Researcher: The target is the VHS domain of vacuolar protein sorting-associated protein 27 from Eremothecium gossypii.

Target sequence: SESIPNGEIDLALALDVSDAVRSRRLGARDSMRALKKRVLQTKSNPNTQLAAWRLVEVCVKNGGTHFLKEVCSREFMDCMEHVAAQEKTVDNEDLVQLCRRIIFELYTAFKNDSQLSYVSQVHQRLQARGVEFP

Starting binder: GLRRLRRRARRAFRGYVSESMADAVAEQLIREAEEAIRGAEDPVRAAREAMLDLVRFLREAAPSQSPRFYENLERFVEENVEDIVREARRRQ

A model of the two together, with the target as the first chain:
């Protein structure tokens, strides 16, 4: 068969964002826009959102300063907080846990950075609501 | 040149990705090399390291793709690094 092999769609997205995540130079703006569009889609089902947030987590582990500042922005953090605050169901459990993990990783990495204090506020609000973090 | 690198990529990745995607991967490798060789004391070594780092990123970011594809991609980098650097230099 000449069909398109498994994993090509994920690979295409990873290539699209690689410059934004890995480069210390030009080209990051368009890739950031593509990633942001994916994670801010309000009509996506949990599985589609899960794929987008998995990519965000990989990018956080590999990202430069510019990318990390954007992830810690109010816009991204509010989206993550909204997901992380949901009650877990069979359909959303993986997504909710993923967003909670990303928030904790960012909090741990940046809790001593006064310029990125919004992450700590999000972490604190979620803890106050009974969300458990690792 | 670029045509030869594309032909080699299409052959190396056949069965794992479309020819269009193979071309895109080859293009991204040249872009990685282009950035890495600027100001490098050892351009070939710098390009090799940058391209292998890209493969590591892709393996982590796109895990549904075959592990064998990533093995082939690493081999492609090792076998073609000098040709990729030459093409990257032509773009500068």
């Amino acid at each position: 068969s000449e069909s398109i092999p498994n994993g090509e769609i994920d690979l295409a997205l990873a290539l699209d964002v690689s410059d934004a995540v890995r480069s210390r130079r030009l080209g990051a703006r368009d890739s950031m826009r593509a990633l942001k569009k994916r994670v801010l889609q309000t009509k996506s089902n949990p599985n589609t959102q899960l794929a987008a947030w998995r990519l965000v987590e990989v990018c956080v582990k590999n990202g430069g300063t510019h990318f990390l500042k954007e992830v810690c922005s109010r816009e991204f953090m509010d989206c993550m907080e909204h997901v992380a605050a949901q009650e877990k169901t069979v359909d959303n459990e993986d997504l909710v846990q993923l967003c909670r993990r990303i928030i904790f990783e960012l909090y741990t990495a940046f809790k001593n950075d006064s310029q990125l204090s919004y992450v700590s506020q999000v972490h604190q609000r979620l803890q106050a609501r009974g969300v458990e973090f690792p | 040149g670029l045509r030869r690198l594309r032909r080699r990529a299409r052959r190396a990745f056949r069965g794992y990705v479309s020819e269009s995607m193979a071309d895109a991967v080859a293009e991204q490798l040249i872009r990685e090399a282009e950035e890495a060789i600027r100001g490098a004391e050892d351009p070939v070594r710098a390009a090799r390291e940058a391209m292998l780092d890209l493969v590591r990123f892709l393996r982590e970011a796109a895990p549904s793709q075959s592990p064998r594809f990533y093995e082939n991609l690493e081999r492609f980098v090792e076998e073609n690094v000098e040709d990729i650097v030459r093409e990257a230099r032509r773009r500068q």

Modeller: All structures and binding effects here are computed predictions, not experimental measurements.

Researcher: Does the first step, V25I, L58F and S64H in the binder, reduce binding to the target?

Modeller: No, predicted binding holds, and the starting design stays. Like the leucine, F58 rests against target L11, A14 and L15, suggesting this hydrophobic patch has room for a ring. H64 keeps the hydrogen bond to target D10, while I25 only grazes target L15.

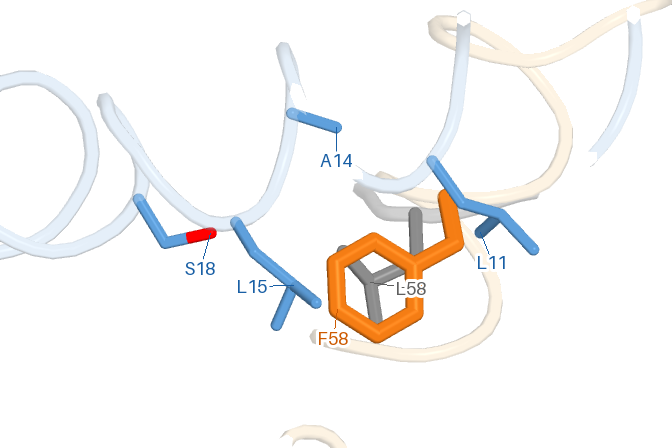
Binder L58F beside target L11, A14, L15 and S18, with the old side chain gray, the new one orange and target residues blue. These views use one predicted model apiece and draw its polar contacts as dashes; the text follows the consensus of the predictions, so the two can differ.

Researcher: After Q28R, M51V and E74A, does binding go down?

Modeller: No, it is predicted to go up, and all three carry forward. In helix 2, R28 still lies against target L15 but trades glutamine's hydrogen bond to target D19 for one to target S18, despite the nearby positive charge of target R22. Binder positions 51 and 74 make no lasting contact, though no single replacement can take the credit.

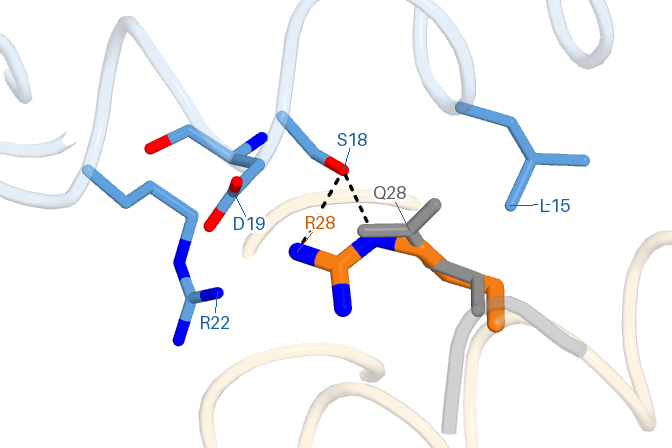
Binder Q28R with target L15, S18, D19 and R22.

Researcher: Describe the change in predicted affinity from S18D, E35R and F57R.

Modeller: It falls sharply, with no reliable bound arrangement, so these are dropped. Previously, binder S18 hydrogen-bonds to target E8, and F57 sits against target S18, V21, R22 and N62. Each replacement may bring like charges together: aspartate near target E8, and arginines near target R25 and R22.

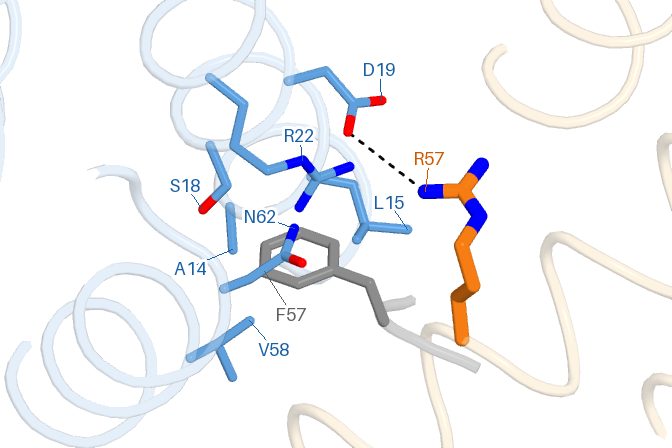
Binder F57R with target residues including S18, R22 and N62.

Researcher: Do E35D, Q65V and A74E reduce binding?

Modeller: Yes, predicted binding is weaker than for the best design so far. V65 settles against target G7 and L11, and E74 has no stable contact. D35 gains a salt bridge to target R22, but binder E32 and D53 lose theirs and L54 loses its packing there. That may be a poor exchange.

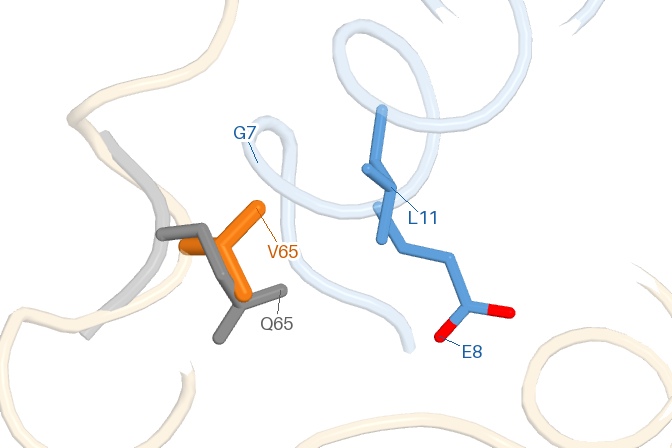
Binder Q65V near target G7, E8 and L11, with the old binder overlaid on the new pose.

Researcher: With R86E alone, does binding go down?

Modeller: No, modelled binding goes up, and E86 is kept. This helix 4 position has no persistent target contact with either residue. Binder Q65 newly meets target G7, but the contacts do not really explain the gain.

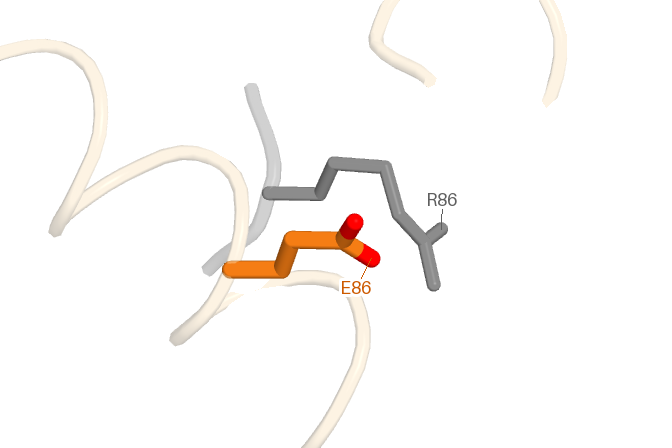
Binder R86E, with no target residue close enough to show.

Researcher: How does predicted affinity change with A26V?

Modeller: It falls, so alanine stays. Neither residue holds a target contact, although binder R56 loses its hydrogen bond to target N62 amid other shifts. Valine favors helices less than alanine and might disturb helix 2.

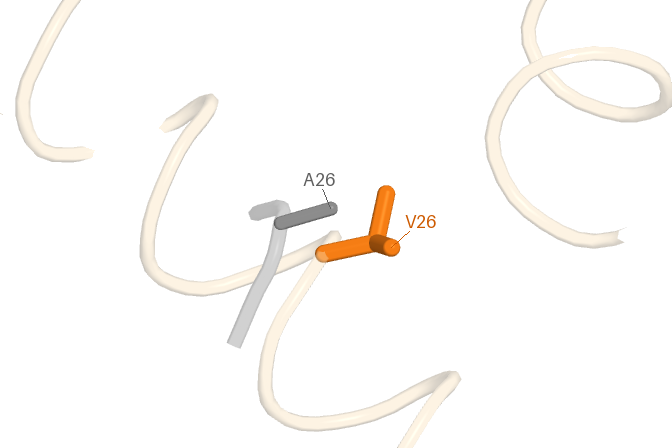
Binder A26V, with no target residue within drawing range.

Researcher: Does V17I reduce binding?

Modeller: Yes, slightly, in the prediction, so it is left out. The larger loop residue makes fuller contact with target E8, but binder M21 loses contact with target L11. The extra methyl group may nudge a useful neighbor aside.

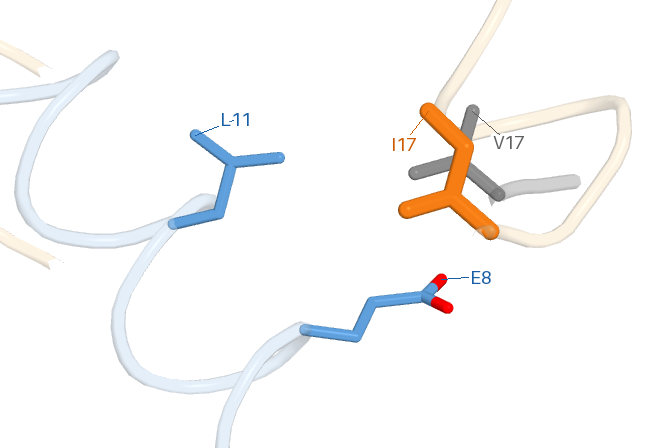
Binder V17I with target E8 and L11.

Researcher: After S66P, does binding go down?

Modeller: No, computed binding goes up, making this the best design so far. Neither loop residue steadily touches the target. Binder V17 gains contact with target E8 and R28 engages target S18 more fully, while some contacts with target N62 and G7 disappear. Proline restricts the backbone and may steady a useful loop shape.

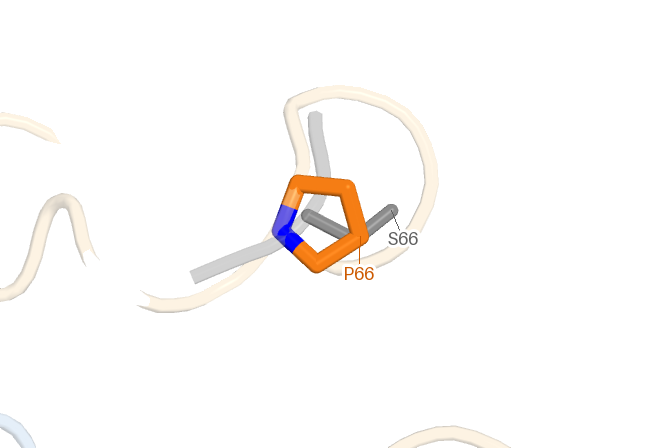
Binder S66P, with the old binder overlaid on the new pose and no target residue near enough to draw.

Researcher: Describe the effect of A50Q, F57Y and S64K on affinity.

Modeller: Predicted affinity falls steeply, and none is kept. Q50 preserves the backbone hydrogen bond to target R22, and Y57 adds one to the backbone of target A14. K64, however, loses serine's hydrogen bonding to target D10, despite its complementary charge. That loss or the cost of burying tyrosine's hydroxyl could be responsible; this step cannot separate them.

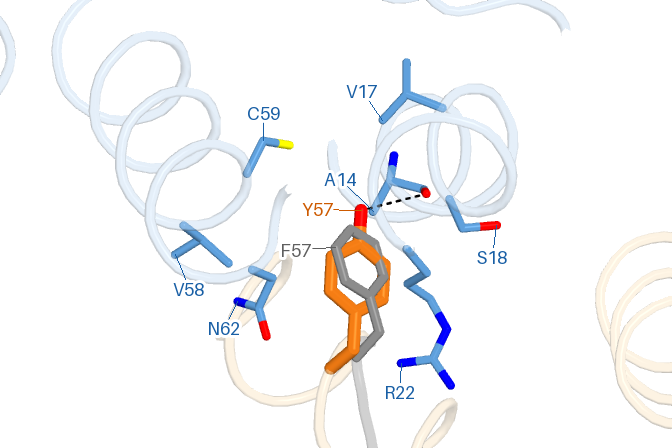
Binder F57Y with target residues including A14, S18, R22, V58 and N62.

Researcher: Does P63F reduce binding?

Modeller: Yes, the predicted loss is large, so proline remains. It only brushes target D10, whereas phenylalanine reaches target A51 and R54. Meanwhile, binder V17 loses contact with target E8, and R28 loses some with target S18. Proline may matter more for shaping the loop than for touching the target.

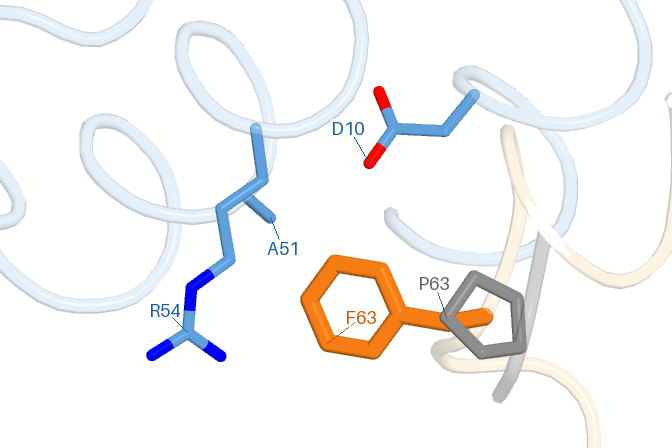
Binder P63F with target D10, A51 and R54.

Researcher: Does binding go down after F69I?

Modeller: Yes, modelled binding drops a long way, and F69 stays. Its ring reaches from helix 4 to target L11, while isoleucine keeps no stable contact, probably because it is too short. The salt bridge from binder R28 to target D19, present in the best design so far, also disappears.

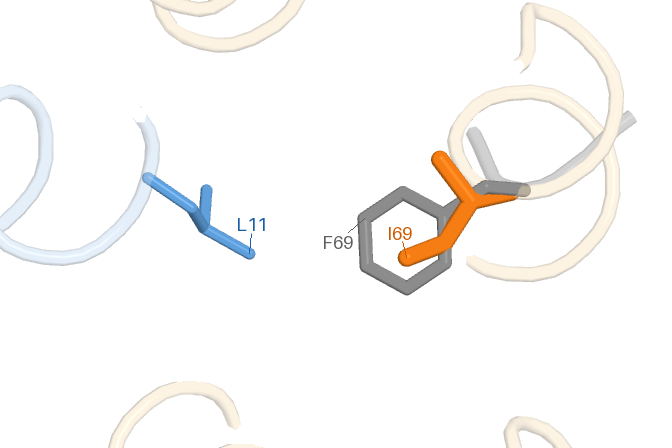
Binder F69I with target L11.

Researcher: What happens to predicted affinity with binder S18K?

Modeller: It holds steady, and serine is retained. Lysine gives up the side-chain hydrogen bond to target E8, keeps the backbone one and leans on target P5. The serine hydroxyl therefore seems dispensable, at least with this replacement.

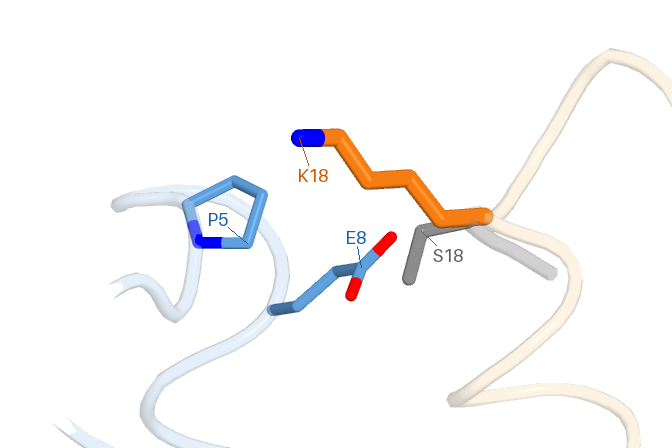
Binder S18K with target P5 and E8.

Researcher: Does L54V reduce binding?

Modeller: Yes, it is predicted to, so leucine stays. Both residues touch target R22 from helix 3, but with valine, binder F57 loses its contact with that arginine and R28 loses its salt bridge to target D19. The longer leucine may support the surrounding packing better.

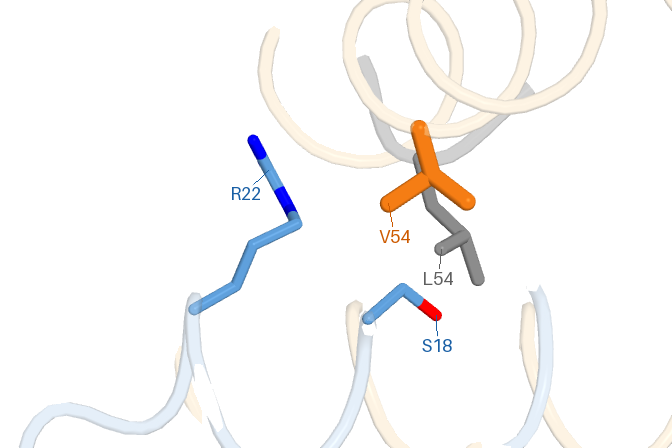
Binder L54V with target S18 and R22.

Researcher: After L58Y, A62L and P63N, does binding go down?

Modeller: Yes, expected binding is far weaker, the binder cannot be placed with confidence, and all three are discarded. Beforehand, L58 covers target L11, A14 and L15, and A62 fits against target D10 and L11. A hydroxyl on that hydrophobic patch, crowding by the new leucine or loss of the loop proline could each contribute.

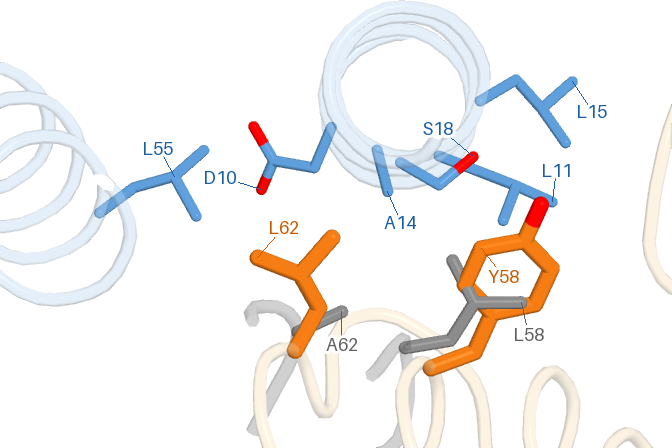
Binder L58Y and A62L with target D10, L11, A14, L15, S18 and L55.

Researcher: Describe the change in predicted affinity from M21H.

Modeller: It falls greatly, so methionine stays. M21 stretches from helix 2 across target E8, L11 and A12. Histidine touches and hydrogen-bonds to E8 but loses the other two, suggesting that a polar ring cannot substitute for flexible hydrophobic packing here.

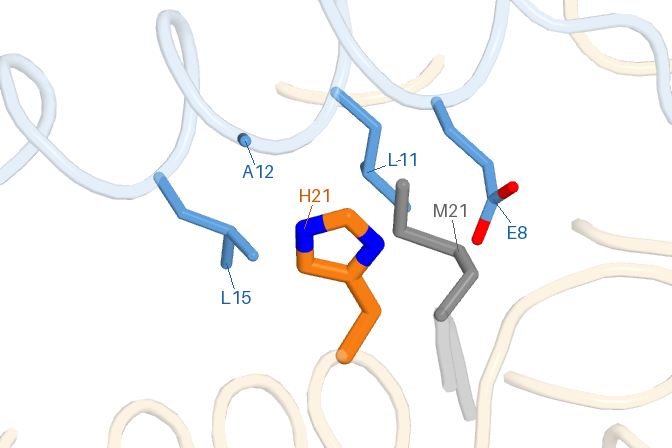
Binder M21H with target E8, L11, A12 and L15.

Researcher: Which design is best overall?

Modeller: The one carrying Q28R, M51V, S66P, E74A and R86E. It is predicted to bind far better than the start, with a confidently modelled interface.

Its sequence is: GLRRLRRRARRAFRGYVSESMADAVAERLIREAEEAIRGAEDPVRAAREAVLDLVRFLREAAPSQPPRFYENLARFVEENVEDIVEEARRRQ

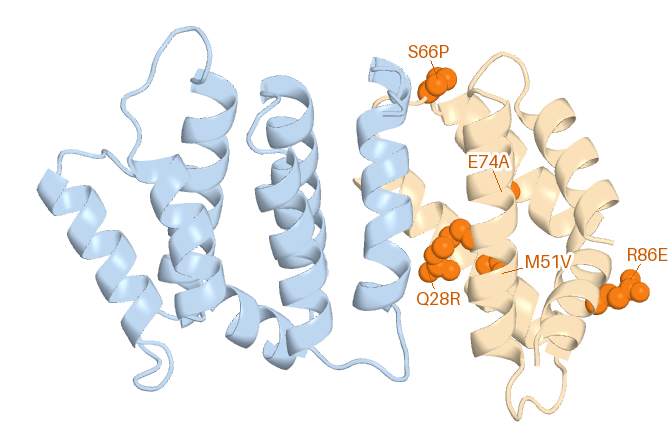
The final complex, with the target pale blue, the binder pale orange and side chains that differ from the start as orange spheres.

Researcher: What does this target want from a binder?

Modeller: The predictions favor hydrophobic cover around target L11, supplied by binder M21, L58, A62 and F69. Single replacements argue most strongly for a flexible nonpolar chain at 21 and an aromatic ring at 69.

Around target R22, they favor packing from binder L54 and F57, with acidic E32 and D53 making salt bridges. Binder R28 and R31 pair with target D19, and small, polar S64 hydrogen-bonds to target D10. Of these, only position 54 is tested alone.

They also favor prolines at binder loop positions 63 and 66 and, away from the contacts, alanine at 26 and glutamate at 86. They disfavor shortening the packing residues at 54 and 69, making 21 polar or adding bulk at 63. Less certainly, since the evidence comes from combined replacements, they disfavor a charge or hydroxyl at 57 and a hydroxyl at 58.